Student: The target is endoribonuclease YbeY: MTLTCENETSYQIDLEALKAQAEFLFTALQLHADTELSITLVSSADMEELHLEWMQEPGATDILSFPMDELRPSSDPQPGILGDIAICPEFVEADPDRAGMAMTQRMEFLLVHGMLHLIGYDHATEDEYDAMFAFQDELLQQWQGARSAVGGARD

The starting minibinder is: RRRWRDRILARQVGREVLRAYLRERGGDDDDPRARRLRSAERRYDEERDRYYYVLSFRDGDREVEVYAYYEGDRLVTEVYER

Computed backbone of the complex, before any changes:
Amino acid sequence: MTLTCENETSYQIDLEALKAQAEFLFTALQLHADTELSITLVSSADMEELHLEWMQEPGATDILSFPMDELRPSSDPQPGILGDIAICPEFVEADPDRAGMAMTQRMEFLLVHGMLHLIGYDHATEDEYDAMFAFQDELLQQWQGARSAVGGARD
Amino acid sequence: RRRWRDRILARQVGREVLRAYLRERGGDDDDPRARRLRSAERRYDEERDRYYYVLSFRDGDREVEVYAYYEGDRLVTEVYER
């Protein structure tokens, strides 16, 4: 109910899978179940405008994360607004750095990455890079295990 | 459709306005829910040919509404308490 996922592009992306992953990550990141999050898939043109206007950087990118209440993992979490995520599937598909990965895997990676940024992770330094990507890998493996146990009939 | 973009931008402007308001008060509240944005909208002013923002939040018993717009890179605000 407080989690929305919208596709403003012509790309075929399983929005229910993205929502399921986000809900899994709320639990894994010890966030309140009523945490607000908005995920929007956007065109390269729209991403380029957003990237330039808010970040003063030219060109589209794969993902932008916009934190709100600066929520953090907690044993007694409080509800709040985690923020907004914009993903550009066209840019993701064309990205050579992830060549050889299926589009589904690329989207799963980006969602974990985006949500870690929303709770304050960064990779501006080498130590931050190592810590973030190690945790990202762990979360991604946990999600992939969880969806394989449930989604076998569709695969 | 631009509604998602207006929402993102309005929320980010509102977050900045709220942070600035709280810094000016010198607040040190431990209740994170007492410091959250209640609403944020991006609107277009046809007369001035520019976007502006209407944000709201609570400050104790008061409702606070802020109108904001950019002059170049500077965010200009006008605060109303009800």

Tutor: Every structure and outcome here reflects a computed view of the interface, not a laboratory measurement.

Student: What happens to binding if the binder gets Gln12Met?

Tutor: Predicted binding drops sharply, so the starting design remains the parent. Gln12, in the binder's first helix, rests against target Trp54 and Phe66 and hydrogen-bonds to the backbone of target Pro67. Methionine lacks the amide for that bond, which may be partly why no reliable complex emerges.

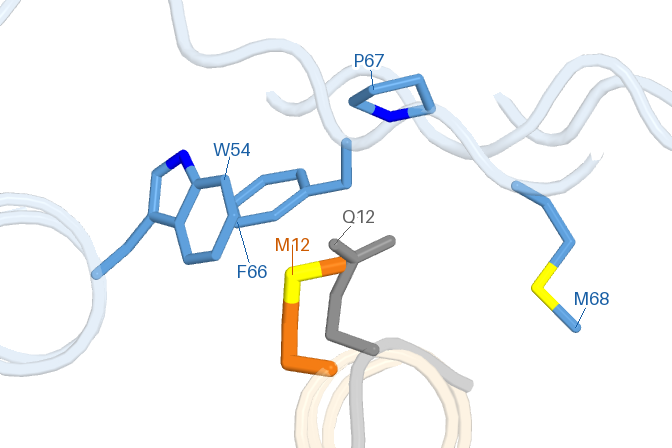
Gln12Met, with the old side chain gray, the new one orange, and target Trp54, Phe66, Pro67 and Met68 blue. These views use one predicted model apiece and draw its polar contacts as dashes; the text follows the consensus of the predictions, so the two can differ.

Student: If the binder carried Pro32Phe, would binding get stronger?

Tutor: No, it is predicted to stay about the same, and the parent stays. This loop proline has no consistent contact with the target. Phenylalanine reaches target Glu70, apparently to little benefit.

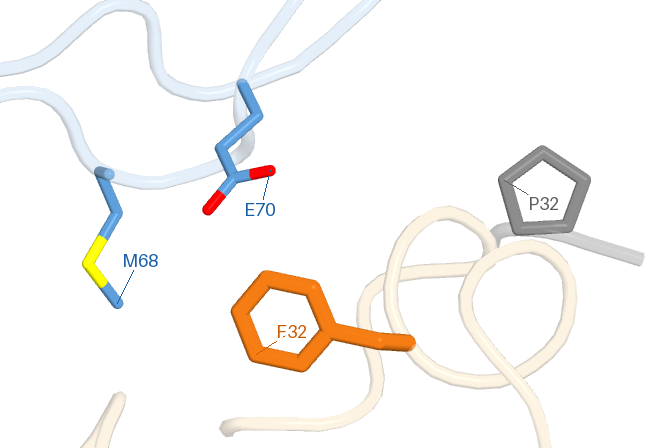
Pro32Phe near target Met68 and Glu70, with the old binder overlaid on the new pose.

Student: Does Gln12Trp damage the interface?

Tutor: Yes, predicted binding suffers badly, and the substitution is dropped. The binder cannot be placed with confidence. Although target Trp54 and Phe66 are aromatic, a bulky indole probably cannot fit beside them while reproducing glutamine's hydrogen bond.

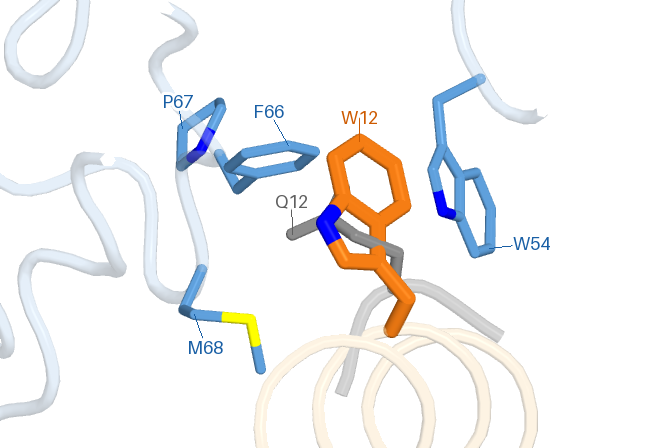
Gln12Trp beside target Trp54, Phe66 and Pro67.

Student: What does Arg11Thr do to binding?

Tutor: Predicted binding falls steeply, so Arg11 stays. From the first helix, it forms salt bridges with target Glu36 and Asp84 and lies against Met68. Threonine, short and neutral, presumably cannot reach those acids, and no dependable pose remains.

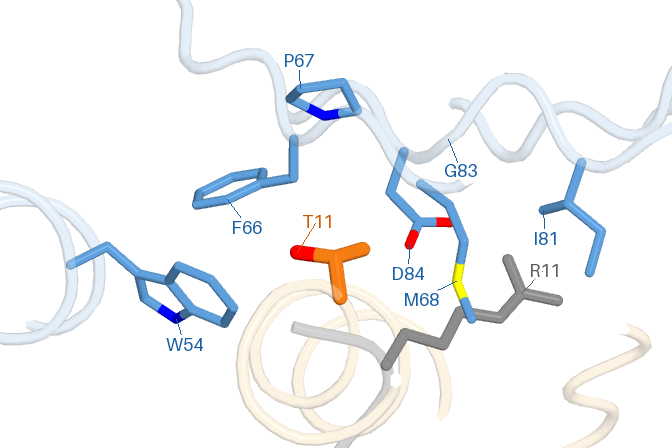
Arg11Thr with target Met68, Ile81 and Asp84.

Student: Would Leu9Tyr, Arg11Gln, Gln12Asn and Arg19His together strengthen binding?

Tutor: No, it is predicted to weaken, and none is kept. Tyr9 retains leucine's contact with target Trp54 and adds Glu53. Gln11 trades arginine's salt bridges for a hydrogen bond to target Asp84. Asn12 still meets the target's aromatics but loses the Pro67 bond, while His19 gives up the salt bridge to target Glu70. Weaker polar pairing may explain the decline, but no substitution is isolated.

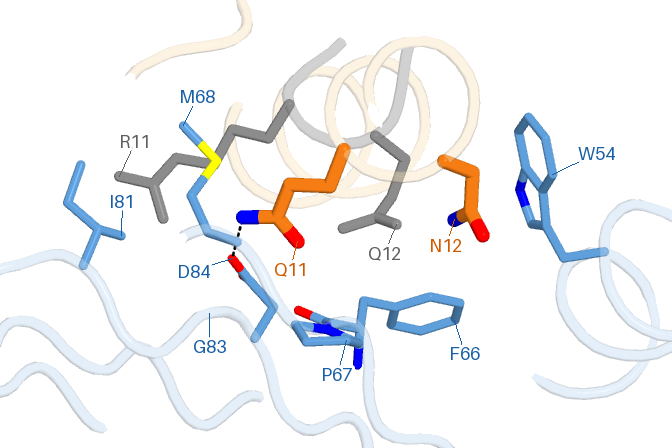
Arg11Gln and Gln12Asn with target Trp54, Phe66, Pro67 and Asp84.

Student: Do Gln12Thr, Val13Phe, Glu16Met and Tyr70Phe harm the interface?

Tutor: Yes, modelled binding is far worse, so the parent stands. There, Val13 sits against target Trp54, which binder Glu16 and the strand residue Tyr70 only graze. The variant has no credible pose, perhaps from losing Gln12 or crowding that tryptophan.

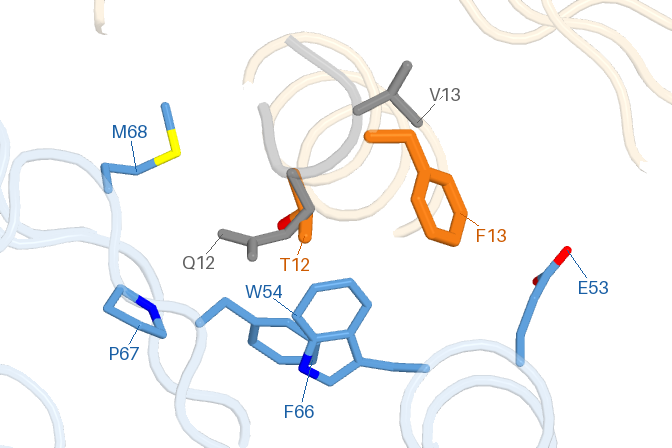
Gln12Thr and Val13Phe near target Trp54, Phe66 and Pro67.

Student: What happens with Arg2Phe, Ile8Asn, Leu9Ile and Tyr70Phe?

Tutor: Predicted binding decreases greatly, and the set is discarded. In the parent, Arg2 pairs with target Glu49, Ile8 contacts target Phe66 and Asp84, and Leu9 meets target Trp54. Removing a charge and making position 8 polar could both contribute to the loss of a reliable pose.

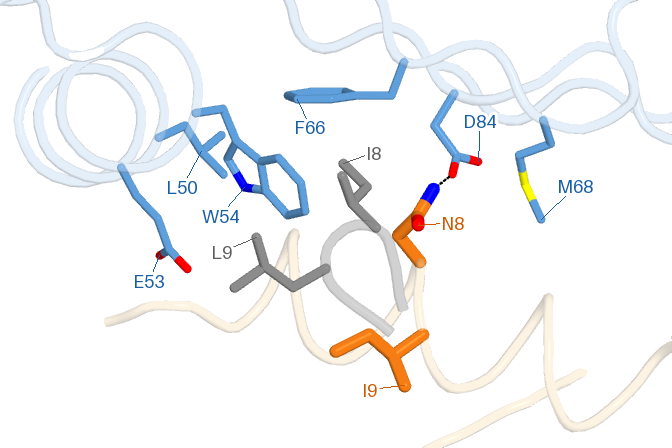
Ile8Asn and Leu9Ile with target Leu50, Trp54, Phe66 and Asp84.

Student: Would binding get stronger with Arg2Phe, Leu9Lys, Arg11Met and Glu16Ile?

Tutor: No, it is expected to be much weaker, leaving the parent unchanged. No convincing complex forms. The set removes the charges behind the binder's Arg2 and Arg11 salt bridges and puts a charge where leucine meets target Trp54, though their separate costs are unknown.

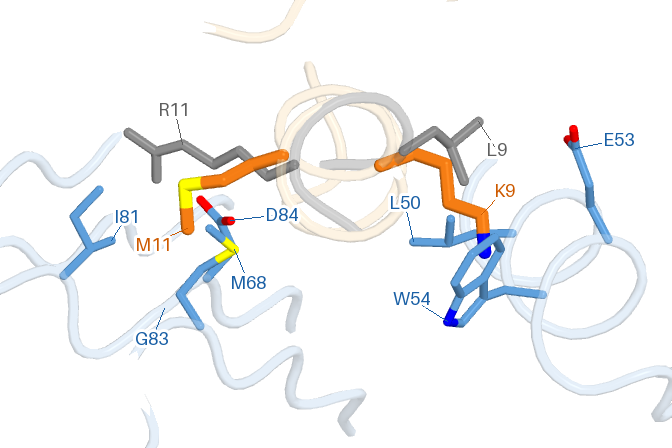
Arg11Met and Leu9Lys overlaid on the parent's pose, near target Trp54, Met68 and Asp84.

Student: Does Ile8His alone hurt the interface?

Tutor: Yes, predicted binding suffers severely, so Ile8 stays. The binder's placement becomes uncertain. Isoleucine offers a compact hydrocarbon surface to target Phe66, which histidine's flat, polar ring probably matches poorly.

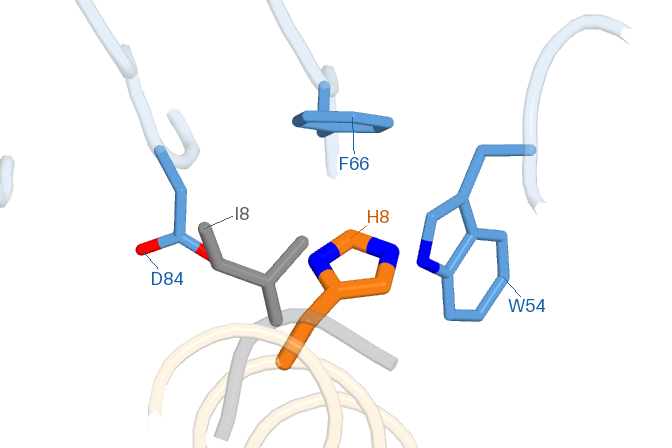
Ile8His beside target Trp54, Phe66 and Asp84.

Student: How does binding respond to Arg5Tyr, Arg15Lys, Glu16Gln and Asp30His?

Tutor: Predicted binding increases greatly, and this variant becomes the parent. In the first helix, Tyr5 exchanges a salt bridge with target Glu53 for packing against Glu49 and Leu50, while binder Leu9 picks up Glu53. Lys15 preserves arginine's links to target Pro67 and Glu70, though not its hydrogen bond to the Met68 backbone. Gln16 and the loop residue His30 only skim the target. Tyrosine covering the target's helix is a plausible benefit, but the credit belongs to the whole set.

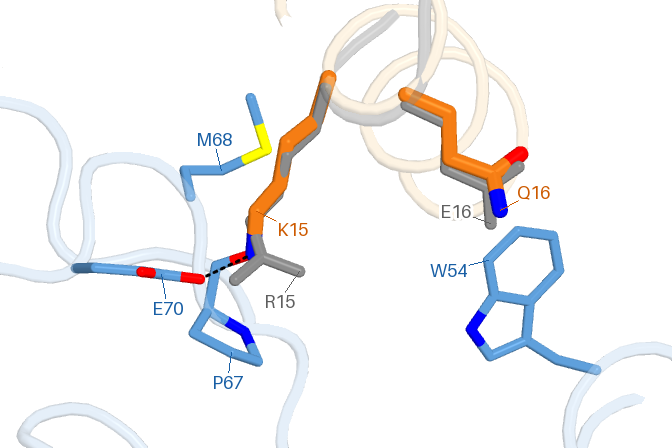
Arg15Lys and Glu16Gln with target Trp54, Pro67, Met68 and Glu70.

Student: If this parent carried Tyr5Arg, Gln12Arg, Pro32Ser and Arg62Ser, would it bind more strongly?

Tutor: No, it is predicted to bind far more weakly, and the set is rejected. No trustworthy pose appears. Binder Pro32 and Arg62 have no stable target contacts, so suspicion falls on losing Tyr5's packing and Gln12's fit beside target Trp54, Phe66 and Pro67.

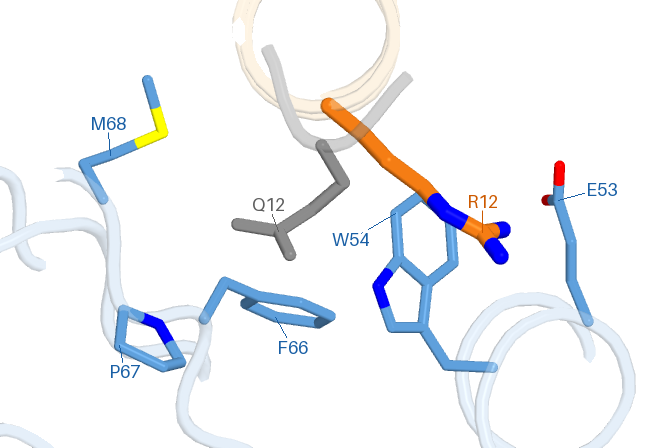
Gln12Arg near target Trp54, Phe66 and Pro67.

Student: Do Tyr5Arg, Gln12Arg, Lys15Arg and Gln16Arg damage the interface?

Tutor: Yes, computed binding suffers heavily, and the parent stays. Added positive charge yields no reliable complex, even against this acidic surface. The starting binder accommodates arginine at 5 and 15, making Gln12Arg a leading suspect, although this round does not isolate it.

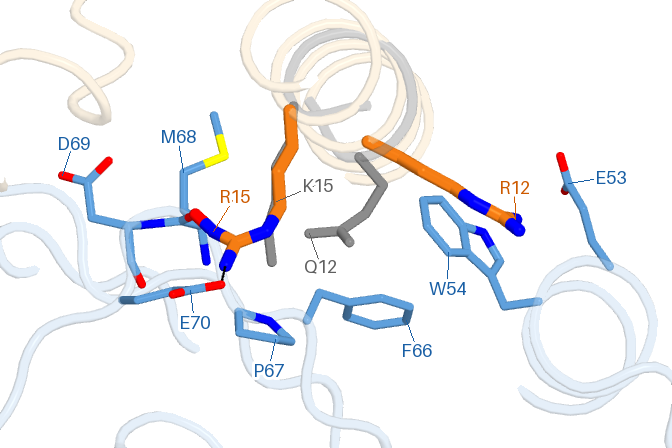
Gln12Arg and Lys15Arg with target Trp54, Phe66, Pro67 and Glu70.

Student: What happens on introducing Tyr5Glu, Arg7Glu, Ile8Val and Leu37Asn?

Tutor: Predicted binding stays roughly level, so the parent is retained. Glu5 touches target Leu50 but sits near the like charges of Glu8 and Asp46. Glu7 loses arginine's salt bridge to target Asp84, Val8 keeps contact with target Phe66 and Asp84, and Asn37 loses a faint loop contact with target Met68. The pose shifts, and binder Arg3 takes over Arg2's salt bridges to target Asp46 and Glu49, which may compensate.

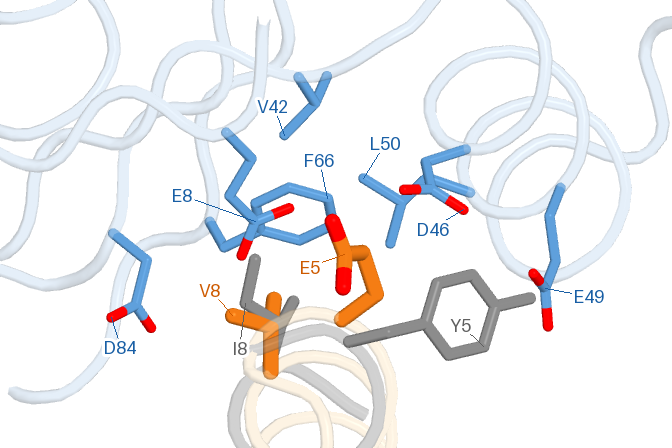
Tyr5Glu and Ile8Val with target Glu8, Asp46, Leu50 and Phe66.

Student: Would Tyr5Val, Arg7Glu, Leu9Phe and Lys15Arg make binding stronger?

Tutor: No, predicted binding is far weaker, and none carries forward. Valine offers less surface than Tyr5, Glu7 cannot pair with target Asp84, and Phe9 may crowd target Leu50, Glu53 and Trp54. Without a dependable pose, the cause stays unresolved.

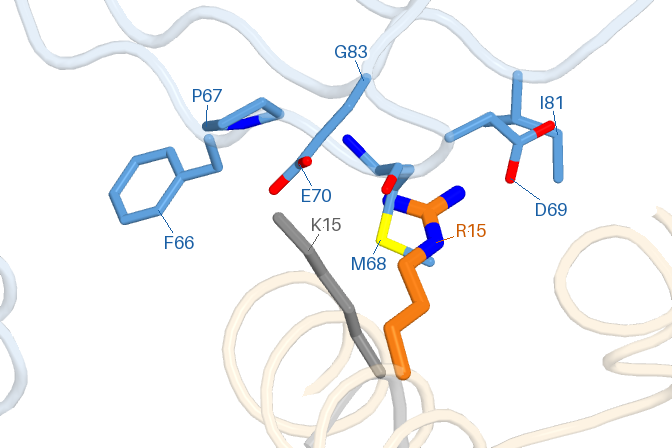
Lys15Arg overlaid on the parent's pose, near target Pro67, Met68 and Glu70.

Student: Is Ile8Tyr harmful to the interface?

Tutor: Yes, modelled binding deteriorates sharply, so Ile8 remains. In this parent it nestles against target Leu50, Phe66 and Asp84. Tyrosine, like histidine, leaves no convincing pose, suggesting that the site has little room for a ring.

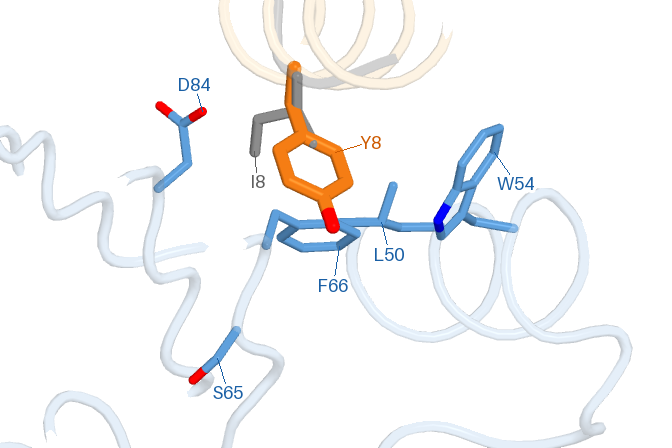
Ile8Tyr overlaid on the parent's pose, beside target Leu50, Phe66 and Asp84.

Student: What does Pro32Phe do to binding in this parent?

Tutor: Predicted binding increases, and the substitution is kept. Where proline has no lasting contact, Phe32 lies against target Met68. Binder Tyr5 gains a hydrogen bond to target Glu53, Trp4 regains target Leu50, and Lys15 exchanges its contacts with target Glu70 for a bond to the Met68 backbone. In the starting design, the same substitution meets Glu70 without clear benefit, so a hydrophobic partner may make the difference.

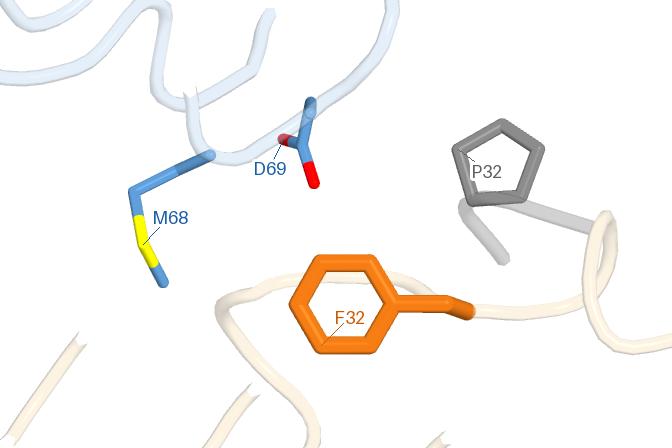
Pro32Phe near target Met68 and Asp69, with the old binder overlaid on the new pose.

Student: Which design is best overall?

Tutor: The one carrying Arg5Tyr, Arg15Lys, Glu16Gln, Asp30His and Pro32Phe, with a confidently modelled interface and far better predicted binding than the start: RRRWYDRILARQVGKQVLRAYLRERGGDDHDFRARRLRSAERRYDEERDRYYYVLSFRDGDREVEVYAYYEGDRLVTEVYER

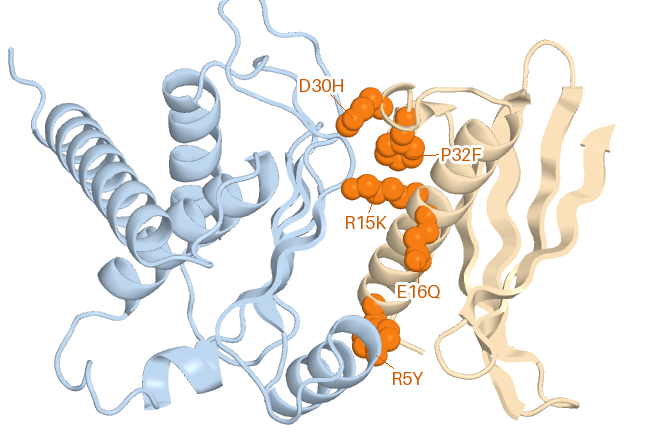
The final complex, with the target pale blue, the binder pale orange and side chains that differ from the start as orange spheres.

Student: What does this target want from a binder?

Tutor: The predictions favor a helix with a largely hydrophobic face. Binder Trp4 covers target Thr40, Val42 and Leu50, while Leu9 and Val13 meet target Trp54. Position 8 suits a compact aliphatic side chain against target Phe66: isoleucine, or possibly valine. Position 12 favors glutamine, which both contacts the target's aromatics and bonds to its Pro67 backbone.

Around that face, binder Arg2, Arg7, Arg11, Arg19, Arg35 and Arg42 pair with target acids, with the strongest evidence for Arg11, opposite Asp84. Tyr5 and Lys15 are favored as part of a set, and Phe32 appears to help when it reaches target Met68.

The predictions argue against replacing Gln12, neutralizing Arg11, putting rings at position 8, or adding arginines merely because the target is acidic.